# Fitting a nanobody to the ribonuclease P protein component

A surface crowded with arginines poses a mixed chemical problem: their charged tips need water or polar partners, while their long stems and any nearby aliphatic residues offer nonpolar surface. The site here, on the ribonuclease P protein component from Hyphomicrobium, was of this kind. All structures and binding effects below were computed, not measured, and may be mistaken.

Target sequence: MSRLPAAFARPSVLEARIPTLQTLKSRPEFLAVRGGRRSSTPAFLIEVRERPATENGGTARFGFTITKKIGNAVTRNRIRRRLKAAFAATAEGRARPSCDYVIVARHAALDRPFAALLEDVARAFAALHDNAKRSRSGEARPRPGKTVASKGST

Starting nanobody: QVQLQESGGGLVQAGGSLRLSCAVSGSTLEIDSMDWYRQAPGKQRELVASLLMDLPGNYADSVKGRFTITRDNAKNTVYLQMNSLKPEDTAVYYCHASLYTGGPNGRSYDYWGQGTQVTVSS

A model of the two together, with the target as the first chain:
């Protein structure tokens, strides 16, 4: 029996699928990210945590927090949709699969041009994952005592 | 020059209380977060409590119910109220702040205090 040609498949279903973000679902998952590396943009602040190997699920996950101080439910829902769309459009190739991210909205997310929002997301990922950043004064040092007796690598 | 100044550390008997303070000075930048970390001898530094923007305080499981983080925005100061202290709470406590420059291409910077010793004797 011949099967239907591929020409009868709905092209929009196959060609235009936008990736769906995997999201954090519970307060413990959100709280586990607190204290990770941070980056801020005009529209949001983001934190990241690499999951321990015992929890590694293989895909990046995102939590979105929009507080009531930003506005009413209509305003908060619009901000949530805009941020989710910006991250969904930008996270591929930039987000790390072993990481959880929490995004805390600022009011500017409501009316910031969407193209600028996309750039904010790209810069945030770069800031979180690029190169070593210098800490400012007062950084705690690990206790010495486990250094391998290092020979100078001359 | 941004500076974080911790105070309120010291020696206390088990079951006692201390209140740590950390003031941020030398900056007009928006403060995105203020946090307390601690490091005991031979251990890794760990987050104890965190205030991120206007979210409720977040706490390590080992201190939940005993420690309370609060912030005075007018003074750019964060406090850590530590009740029911235990010998295992002995550590150097570090204040951390994330400051934000604002503007269309704003950036954040992390600052650390020098630390304050908390010692809980049995």
């Amino acid at each position: 029996m011949s099967r239907l040609p591929a020409a009868f498949a709905r092209p929009s279903v196959l060609e235009a699928r936008i990736p769906t973000l995997q999201t954090l679902k519970s307060r413990p998952e959100f709280l586990a990210v607190r204290g990770g590396r941070r980056s801020s943009t005009p529209a949001f602040l983001i934190e990241v945590r690499e999951r321990p190997a015992t929890e590694n699920g293989g895909t990046a996950r995102f939590g979105f927090t929009i507080t009531k101080k930003i506005g009413n439910a209509v305003t908060r829902n619009r901000i949530r949709r805009r941020l989710k769309a910006a991250f969904a459009a930008t996270a591929e190739g930039r987000a790390r699969p072993s990481c959880d991210y929490v995004i805390v909205a600022r009011h500017a997310a409501l009316d910031r041009p969407f193209a600028a929002l996309l750039e904010d997301v790209a810069r945030a990922f770069a800031a979180l994952h690029d190169n070593a950043k210098r800490s400012r004064s007062g950084e705690a040092r690990p206790r010495p005592g486990k250094t391998v007796a290092s020979k100078g690598s001359t | 020059q941004v500076q974080l100044q911790e105070s309120g550390g010291g020696l206390v008997q088990a079951g006692g209380s201390l209140r740590l303070s950390c003031a941020v000075s030398g900056s007009t930048l928006e403060i995105d977060s203020m946090d307390w970390y601690r490091q005991a001898p031979g251990k890794q530094r760990e987050l104890v409590a965190s205030l991120l923007m206007d979210l409720p305080g977040n706490y390590a499981d080992s201190v939940k119910g005993r420690f309370t983080i609060t912030r005075d925005n007018a003074k750019n100061t964060v406090y850590l109220q530590m009740n029911s202290l235990k010998p295992e709470d002995t550590a150097v406590y570090y204040c951390h702040a994330s400051l934000y420059t604002g503007g269309p291409n704003g950036r954040s910077y992390d600052y650390w205090g020098q630390g304050t010793q908390v010692t809980v004797s049995s």

Numbering runs sequentially along each chain, without an antibody scheme. In each round, a script applied mutations to the best design so far, called the baseline.

## CDR2 and CDR3 along the target's strands

Round 1 combined N58E+S108R and scored far below the baseline. The binder's Asn58 had rested against target Leu31 and Arg34, while its Ser108 grazed the target strand from Arg38 to Ser40. The variant could not be placed reliably, so there were no new contacts to interpret, and neither mutation could be blamed alone.

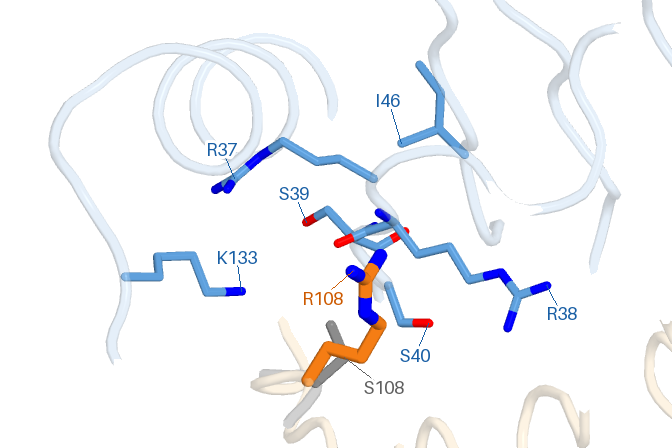
S108R, with the variant laid onto the earlier pose near target Arg38, Ser39 and Ser40, shows the old side chain in gray, the new one in orange and target residues in blue. Each close-up shows one of several predicted models, with close polar atoms joined by dashes; the text goes by what most predictions agree on, which may be fewer bonds.

In round 2, P56D+S108Y was disfavored by the calculation. The binder's Pro56 had only brushed target Arg34, and aspartate made similarly faint contact with target Arg27 and Arg34, forming no salt bridge. The new Tyr108 lay against target Arg38 and Ser40 more fully than serine had, and the binder shifted. Losing proline's backbone restraint or accommodating the ring may have been costly, but the pair left that unresolved.

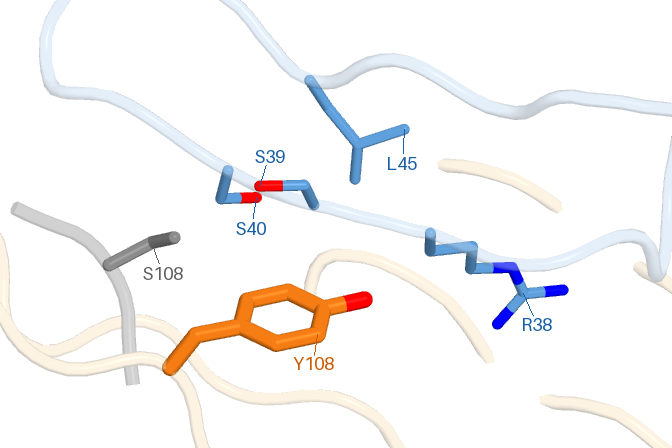
S108Y is shown beside target Arg38, Ser39, Ser40 and Leu45.

Round 3 tested L55Y, which was inferior by the score. This CDR2 leucine had sat against target Thr65 and Val104. Tyrosine kept both, reached target Thr67 and hydrogen-bonded to the backbones of both threonines. As the binder moved, its Asp54 traded a hydrogen bond to target Thr67 for a salt bridge with target Lys69, and its Asn58 left target Leu31. The added contacts apparently did not repay the rearrangement.

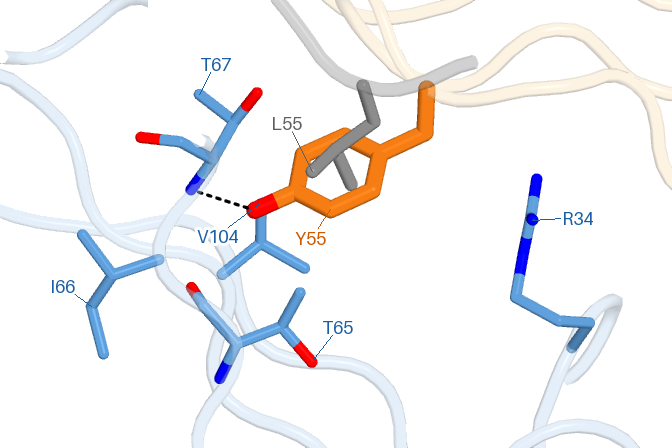
L55Y is shown with target Arg34, Thr65, Thr67 and Val104.

## Around target Arg38 and the neighboring strands

S33G, in round 4, was predicted to strengthen binding and became the baseline. The CDR1 serine had hydrogen-bonded to target Arg38, which glycine hardly touched. In the shifted pose, however, the binder's Leu52 packed against that arginine and its Ser98 supplied a hydrogen bond. Removing a side chain plausibly let the arginine settle among other partners.

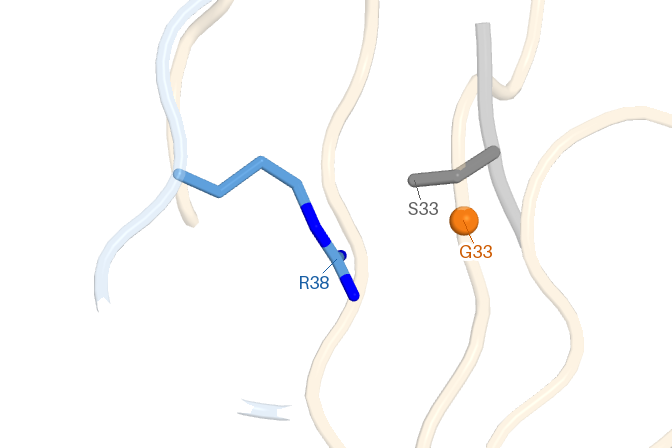
S33G is shown next to target Arg38.

Round 5 applied L55Y to this new baseline and scored below it. Leucine had been contacting target Arg34 and Thr65. Tyrosine instead lay against target Thr65, Thr67 and Val104 and hydrogen-bonded to the backbone of target Ala105. Again the binder moved and its Asp54 lost the bond to target Thr67, suggesting that the ring fit only by disturbing its surroundings.

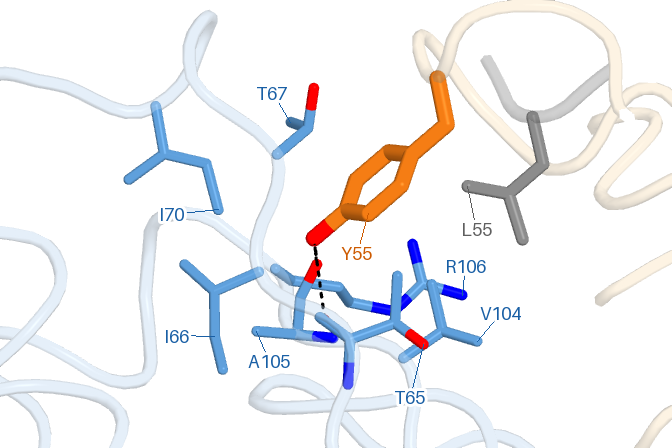
L55Y appears among target Thr65, Thr67, Val104 and Ala105.

The calculation strongly disfavored G33Q in round 6. Glycine's light contact with target Arg38 gave way to a complex with no dependable arrangement. Glutamine can hydrogen-bond to arginine, but since even serine had scored below glycine, lack of room was a reasonable inference.

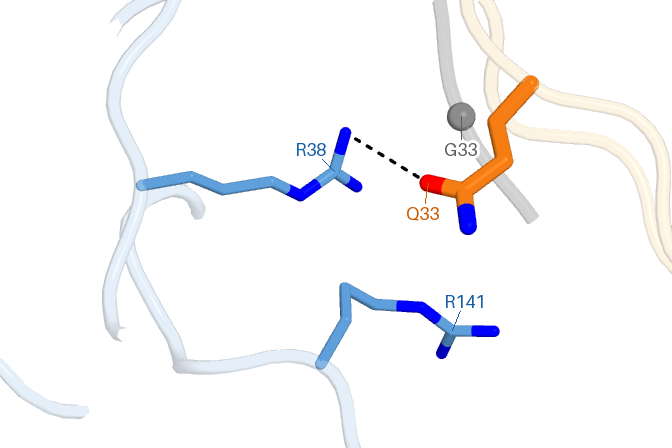
G33Q is drawn with target Arg38 and Arg141.

Round 7 paired Y100S+S108Y, which was predicted to weaken binding. The binder's Tyr100 had covered target Ser40, Thr41 and Arg106 and hydrogen-bonded to the Thr41 backbone, whereas serine only skimmed Ser40 and Arg106. At binder position 108, tyrosine replaced a hydrogen bond to the target's Ser40 backbone with packing along Arg38 to Ser40, and the pose changed. Losing the ring at 100 was a plausible cost, though it was not tested separately.

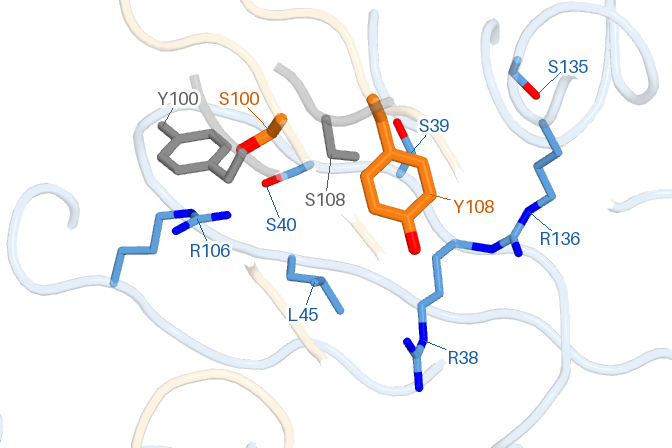
Y100S+S108Y is shown with target Arg38, Ser39, Ser40 and Arg106.

With S98E, round 8 scored far below the baseline. The CDR3 serine had hydrogen-bonded to target Arg38, and the glutamate variant yielded no trustworthy pose. An acid could pair with arginine in principle, but this one may have been too long for the space. The binder's Asp35 had also provided that arginine with a salt bridge from the start.

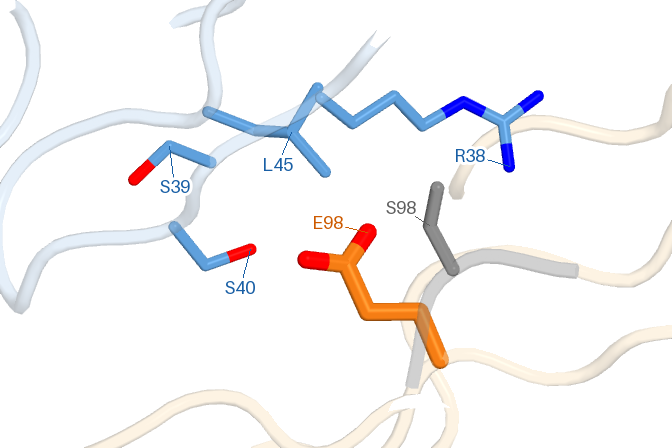
S98E is drawn near target Arg38, Ser39, Ser40 and Leu45.

## CDR3 and CDR1 around target Arg38 to Pro42

Round 9 introduced Y100F+D110H, which was superior by the score, and both mutations were carried forward. Phenylalanine gave up the hydrogen bond to target Thr41 but kept the ring's packing and extended it to target Pro42. The binder's Asp110 had lacked a steady partner, whereas histidine lay against target Arg38 and hydrogen-bonded to its backbone. The pose shifted, bringing binder Trp112 onto target Ala140 and breaking the bond between binder Asp54 and target Thr67. Either mutation, or both, could have produced the gain.

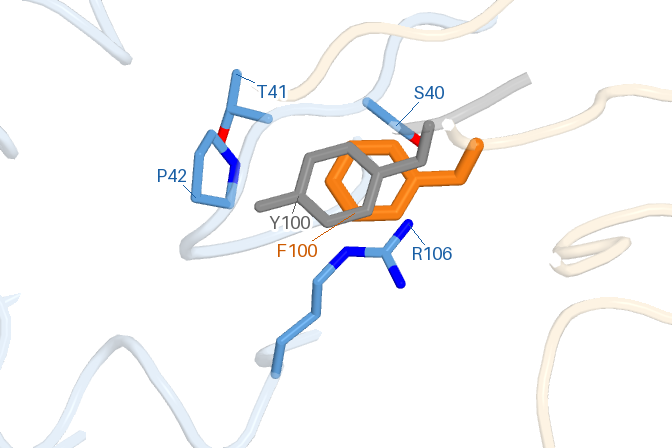
Y100F is shown with target Ser40, Thr41, Pro42 and Arg106.

P104F scored about level with the baseline in round 10 and was not kept. The binder's backbone at this position hydrogen-bonded to target Arg112 with either side chain. Phenylalanine added contact with target Pro113, but binder Trp112 came away from target Ala140 and Arg141, so the changes may have canceled out.

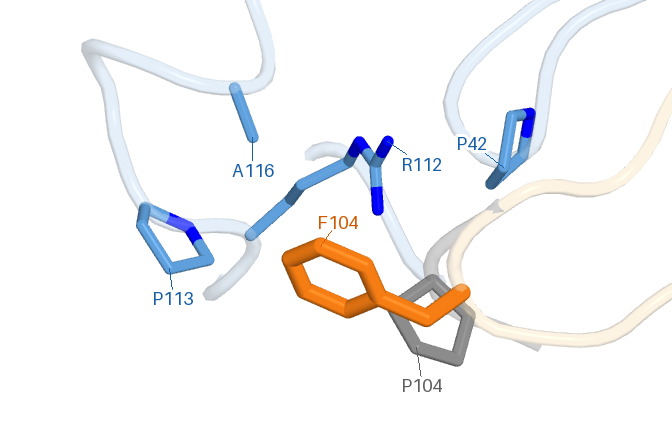
P104F appears beside target Pro42, Arg112, Pro113 and Ala116.

In round 11, S98R was predicted to weaken binding greatly. The new arginine packed against target Arg38, replacing serine's hydrogen bond with two positive charges close together. Binder Tyr37 and Leu47 also lost their contacts with target Gly35, and binder Pro104 lost its bond to target Arg112. Repulsion probably contributed, but glutamate had fared badly too, so excess length was the explanation that fit both.

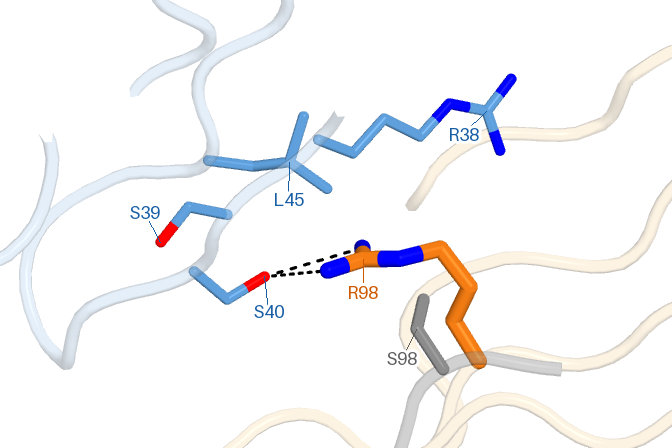
S98R is shown with target Arg38, Ser39, Ser40 and Leu45.

Round 12 tried G33V and was far inferior by the score. Where glycine had just touched target Arg38, valine left the binder without a reliable placement. A polar side chain and a branched nonpolar one had now given the same result, pointing to tight space or a backbone shape that suited glycine.

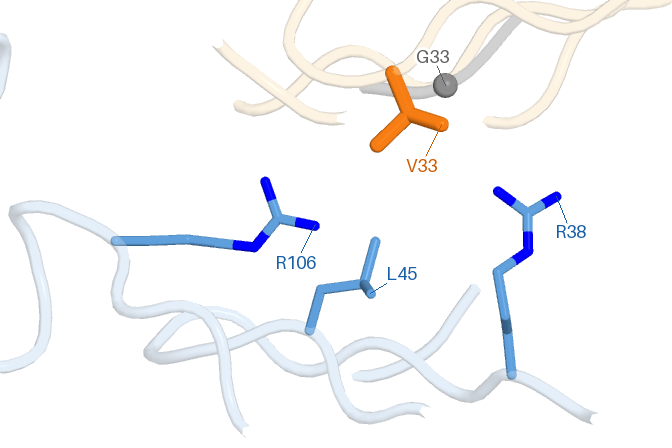
G33V is drawn among target Arg38, Leu45 and Arg106.

## CDR2 between target Leu31 and Val104

M53W+H96D, in round 13, was heavily disfavored by the calculation. The binder's Met53 had rested on target Leu45 and Val104, and tryptophan spread further onto target Ala105 and Arg106. Binder His96 had grazed target Arg38, while aspartate found no steady contact. The binder shifted, separating its Leu52 from target Glu47 and its Trp112 from target Ala140. The rigid indole may have fit less well than flexible methionine, but the new acid could equally have been responsible.

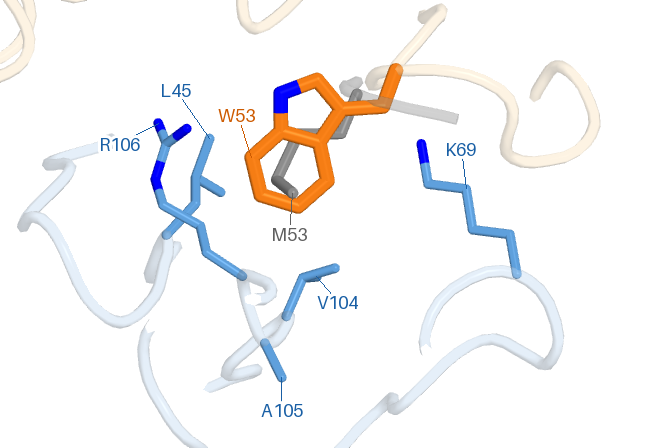
M53W is shown against target Leu45, Val104, Ala105 and Arg106.

Round 14 made the mutation N58K, which scored above the baseline and was retained. Asparagine had been touching only target Arg34, while lysine also reached target Leu31. Binder Asp54 regained its hydrogen bond to target Thr67, although framework contacts with target Gly35 and Arg141 were lost. Lysine's long hydrocarbon stem probably supplied useful packing despite the nearby positive charge. The earlier glutamate here had come with another mutation, so it did not establish a charge preference.

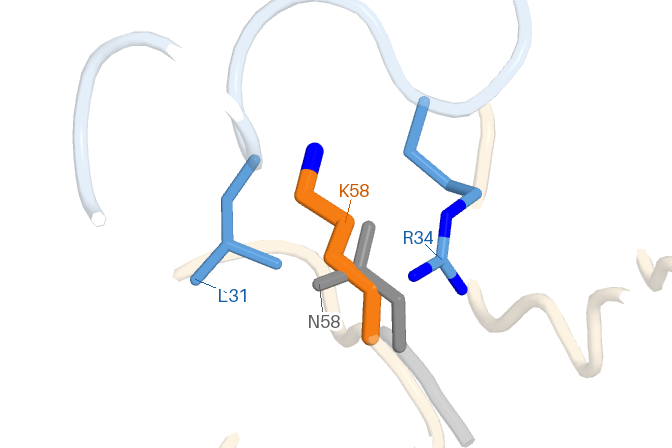
N58K is drawn beside target Leu31 and Arg34.

In round 15, L55Y scored far below the updated baseline. Leucine had contacted target Val104, and tyrosine added target Thr65 and Thr67. The binder moved, gaining a bond from its Gly106 backbone to target Arg123 but losing the restored bond from its Asp54 to target Thr67. That loss was unlikely to be the whole explanation, since round 9 had improved despite it.

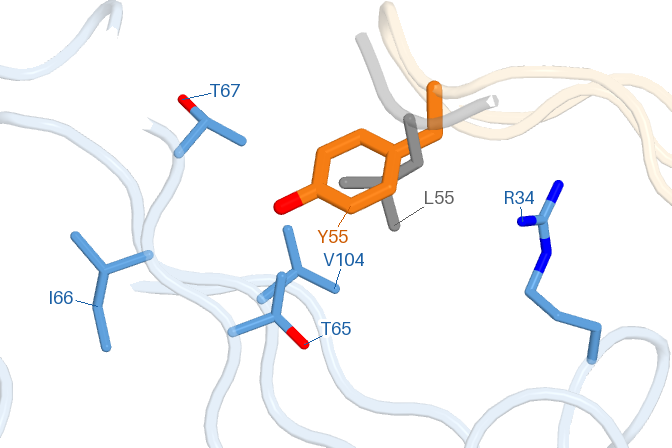
L55Y appears with target Arg34, Thr65, Thr67 and Val104.

Round 16 combined L29F+L55Y and was predicted to weaken binding sharply. Neither leucine nor phenylalanine at binder position 29 made steady target contact. Tyrosine again spread from target Val104 onto Thr65 and Thr67, and the shifted binder lost hydrogen bonds from its Asp54 to target Thr67 and from its Ser50 backbone to target Arg34. The result resembled L55Y alone, with no sign of rescue by the CDR1 mutation.

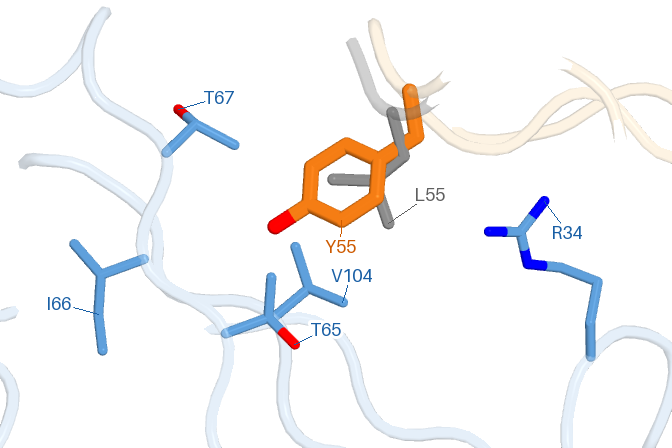
L55Y is drawn near target Arg34, Thr65, Ile66, Thr67 and Val104.

## The interface as a whole

The best design came from round 14 and carried S33G+N58K+Y100F+D110H. It scored far above the starting nanobody, and its interface was predicted with confidence.

Final sequence: QVQLQESGGGLVQAGGSLRLSCAVSGSTLEIDGMDWYRQAPGKQRELVASLLMDLPGKYADSVKGRFTITRDNAKNTVYLQMNSLKPEDTAVYYCHASLFTGGPNGRSYHYWGQGTQVTVSS

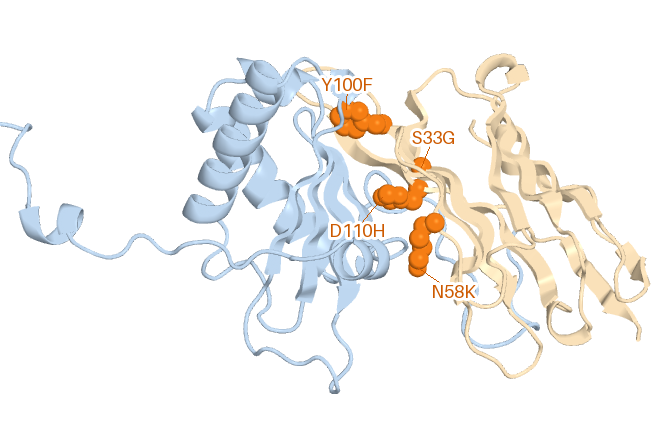
The whole final complex is shown with the target in pale blue, the binder in pale orange and the side chains that differ from the start as orange spheres.

The predictions favored a binder that surrounded target Arg38 without crowding it. On the binder, that meant glycine at 33, a small hydrogen-bonding serine at 98, Asp35 for the salt bridge and Leu52 for packing. Binder His110 also met this arginine and was favored together with Phe100, whose ring covered target Ser40 to Pro42 and Arg106. The binder's acidic Glu30 and Asp32 paired with target Arg106 in the model, though neither was varied.

In CDR2, the favored design kept aliphatic Met53 and Leu55 against target Val104, Asp54 hydrogen-bonded to target Thr67, and a long Lys58 across target Leu31 and Arg34. The predictions argued against larger side chains at binder positions 33 and 98 and against tyrosine at 55, despite its extra contacts. Less certainly, because those mutations came in pairs, they also disfavored bulk at binder positions 53 and 108 and removal of the ring at 100.